# Substitutions in a minibinder against a lysozyme-like protein

The target is a lysozyme-like protein from Watersipora subatra.

Target sequence: MCKKISMFILTLLFMTGINGGIDSSCINCIGKIEGGGRGCQMDGGSLSCGLYQIKHNYWIDCNTGSAWKTCVAAYFCARRCIRRYMDRYGYLCARALGKNVSSLTCEDYGRLHNGGPYGCSKNATLPYVDTMREKCHFCTHFFG

Starting binder: MSRRKLTAEERRRLKARLKELVAEVMGPSPELGREIEGLDDATLEDSVEEMEELRRIKRRLAA

The two are predicted to dock like this:
Amino acid sequence: MCKKISMFILTLLFMTGINGGIDSSCINCIGKIEGGGRGCQMDGGSLSCGLYQIKHNYWIDCNTGSAWKTCVAAYFCARRCIRRYMDRYGYLCARALGKNVSSLTCEDYGRLHNGGPYGCSKNATLPYVDTMREKCHFCTHFFG
Amino acid sequence: MSRRKLTAEERRRLKARLKELVAEVMGPSPELGREIEGLDDATLEDSVEEMEELRRIKRRLAA
């Protein structure tokens, strides 16, 4: 249970992965918020598709090789797409927030996911952070 | 982690391992089993590593 894990141990685990980009648990959190199936929904004038509601231009930037709708509906492909996207644009988020890329948090990555390459500069992504704080606790978001 | 092309036996073992990890971490899933069978070697290796991480975290949270 979360209460049995010391803050020191949890911090150590988090810090040992800081150069690897977005954590797998954070991708789980984004999946919980998006609540996506394998289909598409219109969102802000363009389609968002799949398990993590990934738009076409987002998918272009993750360069996975598979077709857009096929990839974003596939669990492992979609997660790899998110990881590549965050690796590609993490520096823009870090610059917008005045921090090192290695210091980006799950909430910061959520703003990138929600708002695109400049999402961390947009006030429009702050409600997404509020949702993350409500739905993404260590005990609940790691496993769906 | 090696990025060399997997032998057929290594690929089979990693696919089986990934199915085990999925069942432990997320519960049995025939749909993910089918997806795993179609993974390329790079995605397969990355996905096993990712699921091993999730398994370790899940076990620590349950302790």
């Amino acid at each position: 249970m979360c209460k049995k894990i010391s803050m020191f141990i949890l911090t150590l685990l988090f810090m040992t992965g800081i150069n690897g980009g977005i954590d797998s648990s954070c991708i789980n959190c984004i999946g919980k918020i998006e609540g996506g199936g394998r289909g598409c929904q219109m969102d802000g004038g363009s389609l968002s598709c799949g398990l993590y509601q990934i738009k076409h231009n987002y998918w272009i930037d993750c360069n996975t090789g598979s077709a857009w709708k096929t990839c974003v509906a596939a669990y492992f492909c979609a997660r790899r797409c998110i990881r590549r996207y965050m690796d590609r644009y993490g520096y823009l988020c870090a610059r917008a927030l005045g921090k090192n890329v290695s210091s980006l948090t799950c909430e910061d990555y959520g703003r990138l996911h929600n708002g695109g390459p400049y999402g961390c500069s947009k006030n429009a992504t702050l409600p997404y952070v509020d949702t993350m704080r409500e739905k993404c606790h260590f005990c609940t978001h790691f496993f769906g | 982690m090696s990025r060399r092309k997997l032998t057929a036996e290594e690929r089979r073992r990693l696919k089986a391992r990934l199915k085990e990890l999925v069942a432990e971490v997320m519960g049995p899933s025939p749909e993910l089993g089918r997806e795993i069978e179609g993974l390329d070697d790079a995605t397969l290796e990355d996905s096993v590593e990712e699921m091993e991480e999730l398994r370790r975290i899940k076990r620590r949270l349950a302790a």

All structures and outcomes here are computed predictions, and none has been checked by experiment.

## E49D

For the E49D variant, predicted binding improves. Neither acid makes a lasting target contact from this spot on the binder's third helix. Nearby, binder D46 and E50 gain packing against target R80 and R83, so the benefit may be indirect. This becomes the working design.

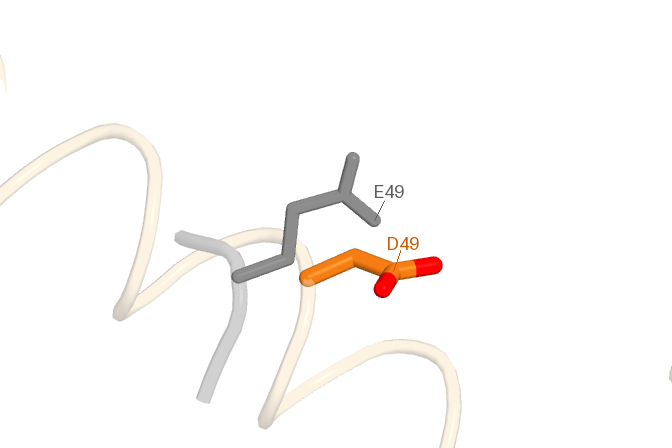
E49D, with the old side chain gray and the new one orange; target residues, blue in these close-ups, are too distant to appear. Throughout, dashed lines are the polar contacts of just the one model drawn; the discussion ignores those that don't recur across predictions.

## I36K/L61V

With I36K/L61V, predicted affinity falls sharply. Binder I36, in the second helix, packs against target F76, and L61, near the C-terminus, against target F142. The variant has no reliable docking arrangement. A charge beside F76 is a plausible cause, but the two substitutions cannot be separated, and both are dropped.

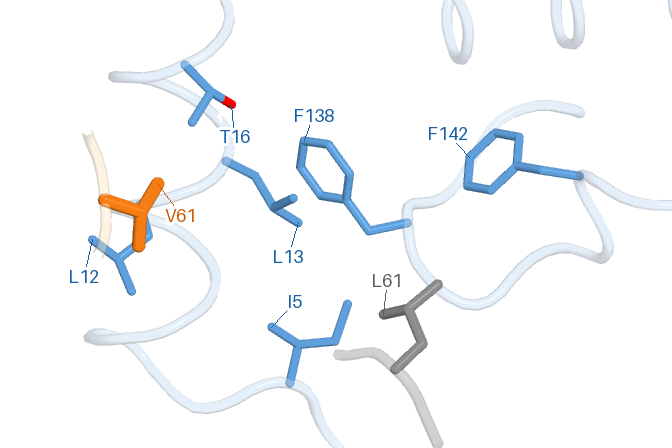
L61V overlaid on the earlier pose, near target I5, F138 and F142.

## I57Y

Swapping in I57Y is expected to weaken binding. In the third helix, isoleucine only grazes target S25, whereas tyrosine packs against it. Binder E50, however, loses its packing on target R83, so accommodating the ring may disturb a more useful contact. I57 stays.

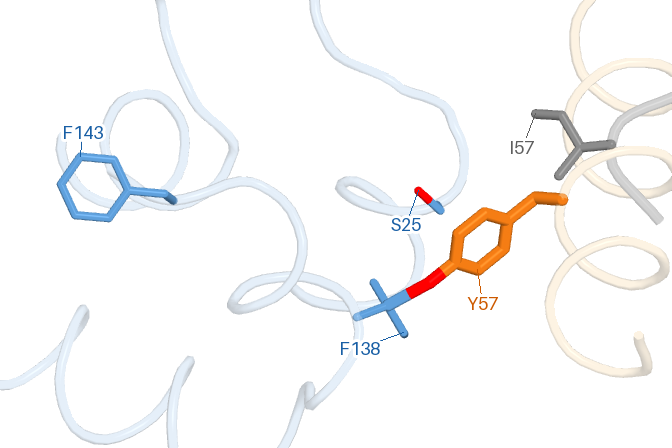
I57Y beside target S25, F138 and F143.

## E31Q

For E31Q, modelled binding deteriorates badly. E31, in the binder's second helix, forms a salt bridge with R38 in a target loop. Glutamine, similar in size but neutral, manages only a hydrogen bond there. The charge itself appears to matter, and E31 is retained.

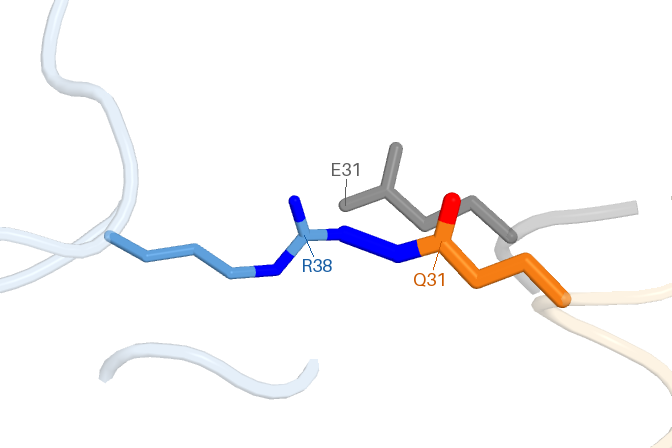
E31Q with target R38.

## I36Y

Predicted affinity for the I36Y variant drops far below that of the working design. Isoleucine's packing against target F76 gives way to a complex that cannot be modelled with confidence. This site probably needs a compact hydrophobic side chain, with little room for a hydroxyl-bearing ring. I36 remains.

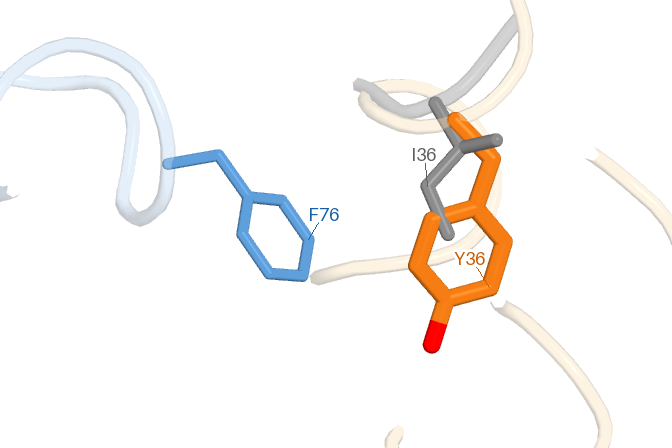
I36Y next to target F76.

## E35I/M51I

Introducing E35I/M51I should leave a much weaker binder, by prediction. From the second helix, binder E35 packs on target A74, Y75 and F76 and hydrogen-bonds to the backbone of the last two. Binder M51 reaches F76 from the third helix. The variant finds no convincing pose. Isoleucine's side chain cannot hydrogen-bond and is stiffer than methionine's, so either substitution could be responsible. Neither is kept.

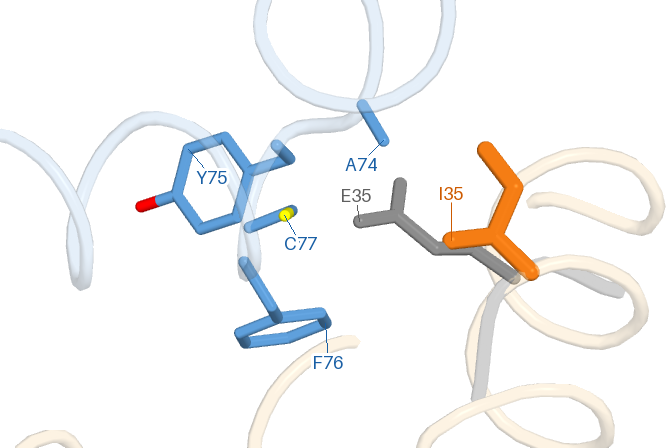
E35I overlaid on the earlier pose, beside target A74, Y75, F76 and C77.

## E50A

For E50A, computed binding deteriorates severely. Binder E50 hydrogen-bonds to target S24, forms salt bridges with R79 and R83, and packs against all three. Alanine has neither the charge nor the reach for this, and the binding mode becomes uncertain. The acid looks like an anchor for the third helix, and it stays.

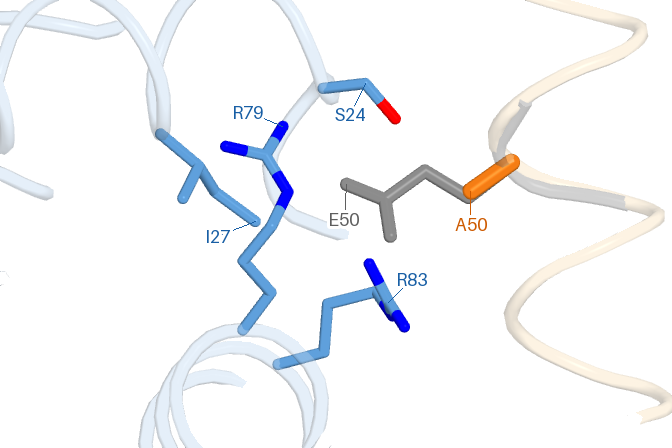
E50A overlaid on the earlier pose, with target S24, R79 and R83.

## M26L/L32H

With M26L/L32H, predicted affinity falls steeply. Binder M26 and L32 both pack against target Y75, from the first and second helices, and the variant has no dependable placement. Branched leucine or polar histidine may fit that ring less well, though the pair does not reveal which. Both are discarded.

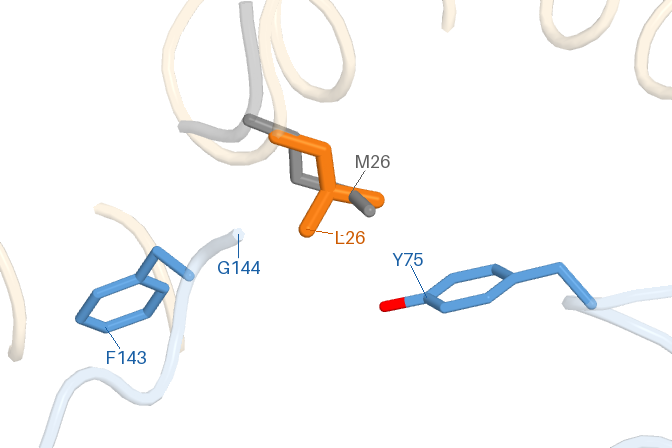
M26L overlaid on the earlier pose, near target Y75, F143 and G144.

## M26K/L61A

Swapping in M26K/L61A gives a stronger predicted binder. Binder K26 still packs against target Y75, presumably through a long, flexible stem resembling methionine's. Alanine at binder position 61 gives up leucine's contact with target F142. These contacts do not explain the gain, and neither substitution can take sole credit. Both enter the working design.

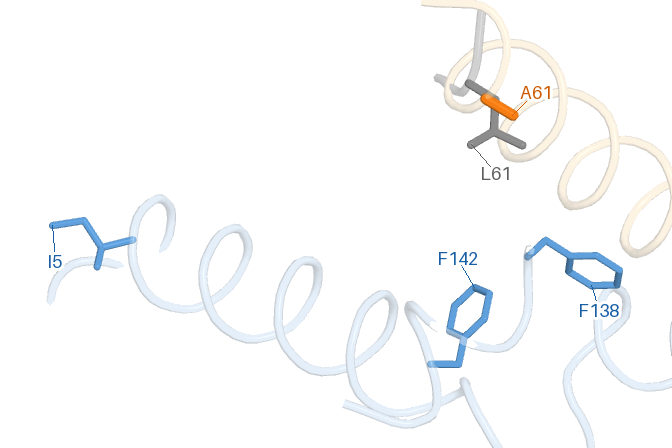
L61A near target I5, F138 and F142.

## E45Q

For E45Q, predicted binding improves. Neither side chain at this third-helix position holds a steady contact with the target. Binder A61 now packs against target F142, but that distant change leaves the reason unclear. Q45 is carried forward.

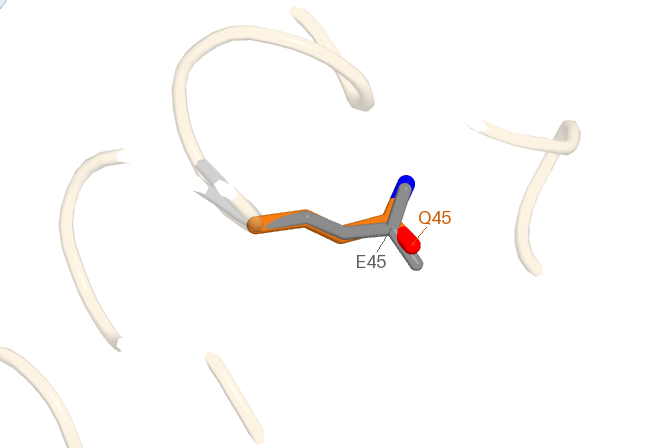
E45Q, with the old binder overlaid on the new pose and no target residue close enough to draw.

## A42L

With A42L, modelled affinity falls far below the working design's. Early in the third helix, leucine only brushes target R80, as alanine does. Binder E35 and T43 gain hydrogen bonds to the target's C77 backbone and R80, respectively, while binder D46 stops packing on R80 and A61 leaves target F142. The extra bulk may shift the helix unfavorably. A42 is retained.

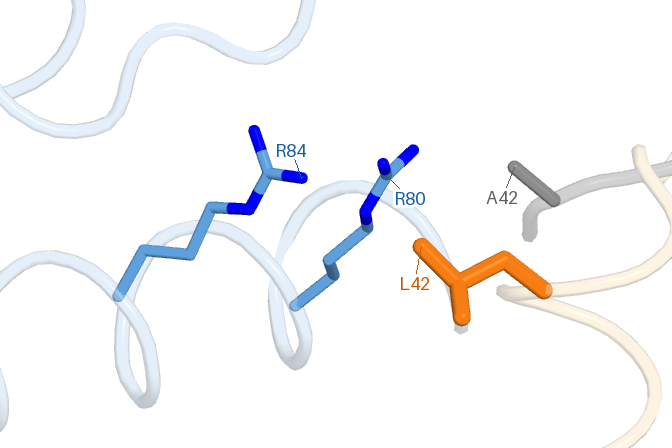
A42L beside target R80 and R84.

## D46Y

Swapping in D46Y leaves predicted binding about as strong. Binder D46 packs on target R80 and forms a salt bridge with it. Tyrosine instead lies against target R79, R80 and R83 and hydrogen-bonds to R83, while binder E50 loses its salt bridge to that arginine. Broader packing seems to offset the lost charge pairs. The working design keeps D46.

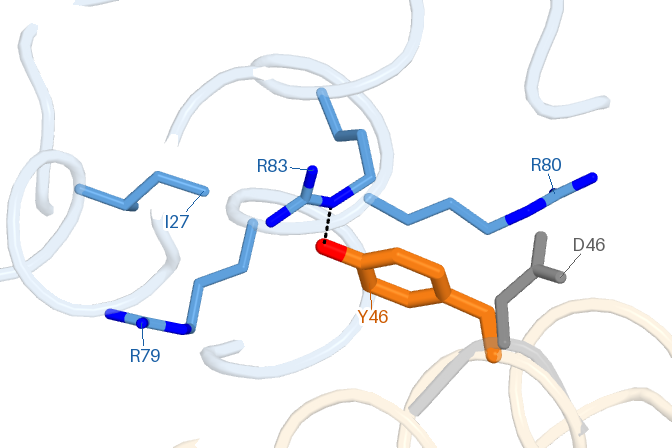
D46Y among target R79, R80 and R83.

## E50D

For E50D, computed binding improves. The shorter acid keeps both salt bridges to target R79 and R83. It gives up glutamate's packing on target S24 and R79 but hydrogen-bonds to S24, including through its own backbone. Elsewhere, binder L32 gains contact with target F76, and A61 loses F142. Aspartate may seat the helix better while preserving the charge that alanine removes. D50 is adopted.

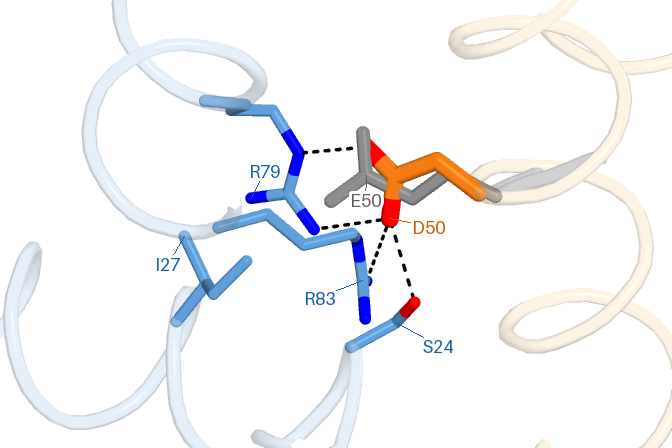
E50D with target S24, R79 and R83.

## K26M/E35W

With K26M/E35W, predicted affinity drops sharply. Binder K26 packs on target Y75, and binder E35 grips the target's A74–F76 stretch, but the variant yields no trustworthy pose. Methionine at 26 is tolerated in earlier designs, so suspicion falls on the bulky tryptophan, which cannot accept hydrogen bonds from the target backbone as glutamate can. That remains an inference, and both substitutions are dropped.

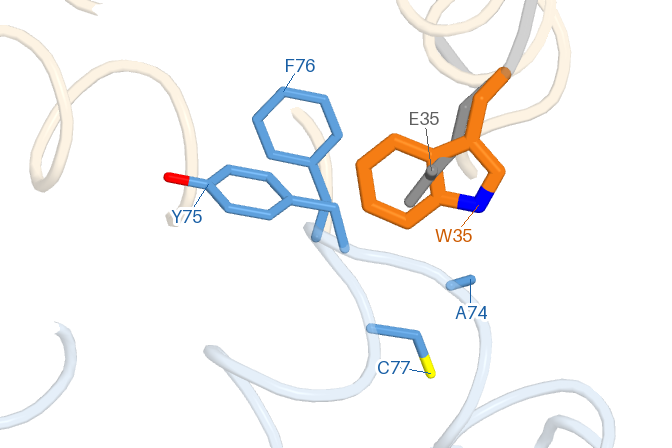
E35W overlaid on the earlier pose, beside target A74, Y75, F76 and C77.

## K26D/L32I

Introducing K26D/L32I is expected to leave a far weaker binder. Aspartate at binder position 26 trades lysine's packing on target Y75 for a hydrogen bond to it and contact with target F143. Binder I32 touches Y75 and F76, as leucine does. Poorer coverage of Y75 may be the cost, though isoleucine's different branching could also contribute. K26 and L32 stay.

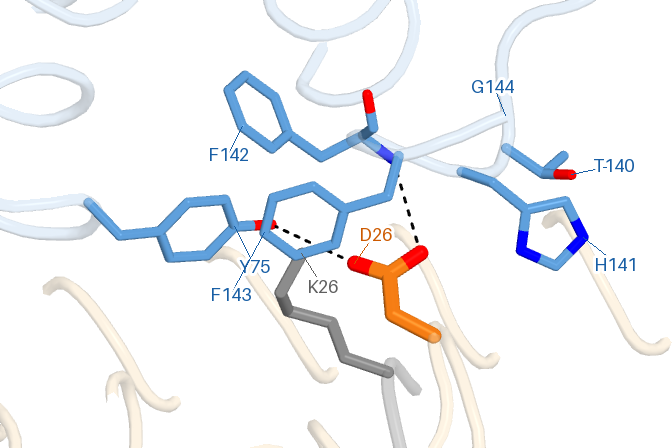
K26D near target Y75, F142, F143 and G144.

## R55V/A61L

For R55V/A61L, predicted binding is essentially unchanged. Binder position 55, in the third helix, makes no lasting target contact with either side chain. Binder L61 packs against target I5, F14, F138 and F142, where alanine has no steady contact. Unless V55 masks a gain, this hydrophobic patch adds little. The pair is not adopted.

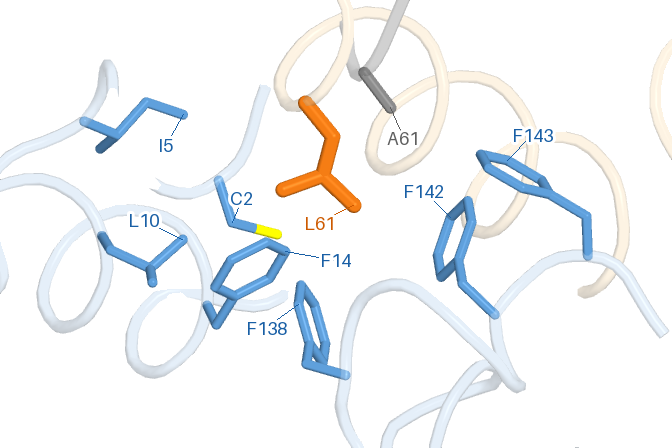
A61L among target I5, F14, F138 and F142.

## The final design

The best design carries M26K/E45Q/E49D/E50D/L61A. Its interface is modelled with confidence, and it is predicted to bind far better than the starting design.

Final binder: MSRRKLTAEERRRLKARLKELVAEVKGPSPELGREIEGLDDATLQDSVDDMEELRRIKRRAAA

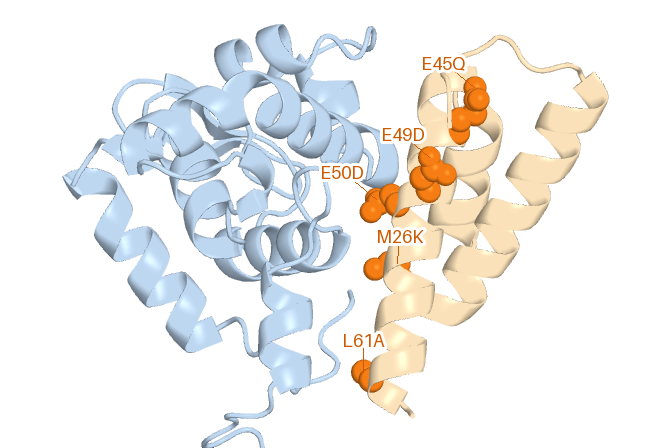
The final complex, with the target pale blue, the binder pale orange and side chains that differ from the start as orange spheres.

## What this target wants

The predictions favor close, mostly aliphatic packing around target Y75 and F76. Binder L18, V22, L32, I36, L39, T43, S47 and M51 surround F76, while L32, M51 and a long side chain at 26, lysine or methionine, cover Y75.

Around this core, the models favor acids: binder E31 for target R38, E35 for the backbone of target Y75 and F76, and position 50 for target S24, R79 and R83, where aspartate outperforms glutamate. Binder position 46 accepts aspartate or tyrosine against the target's arginines, and position 61 appears not to need a large hydrophobe. Q45 and D49 are favored without directly contacting the target.

The predictions argue against removing the charge at binder 31 or 50 and against added bulk at 36, 42 or 57. Replacing E35 or L32 also looks risky, although the evidence there comes only from paired substitutions.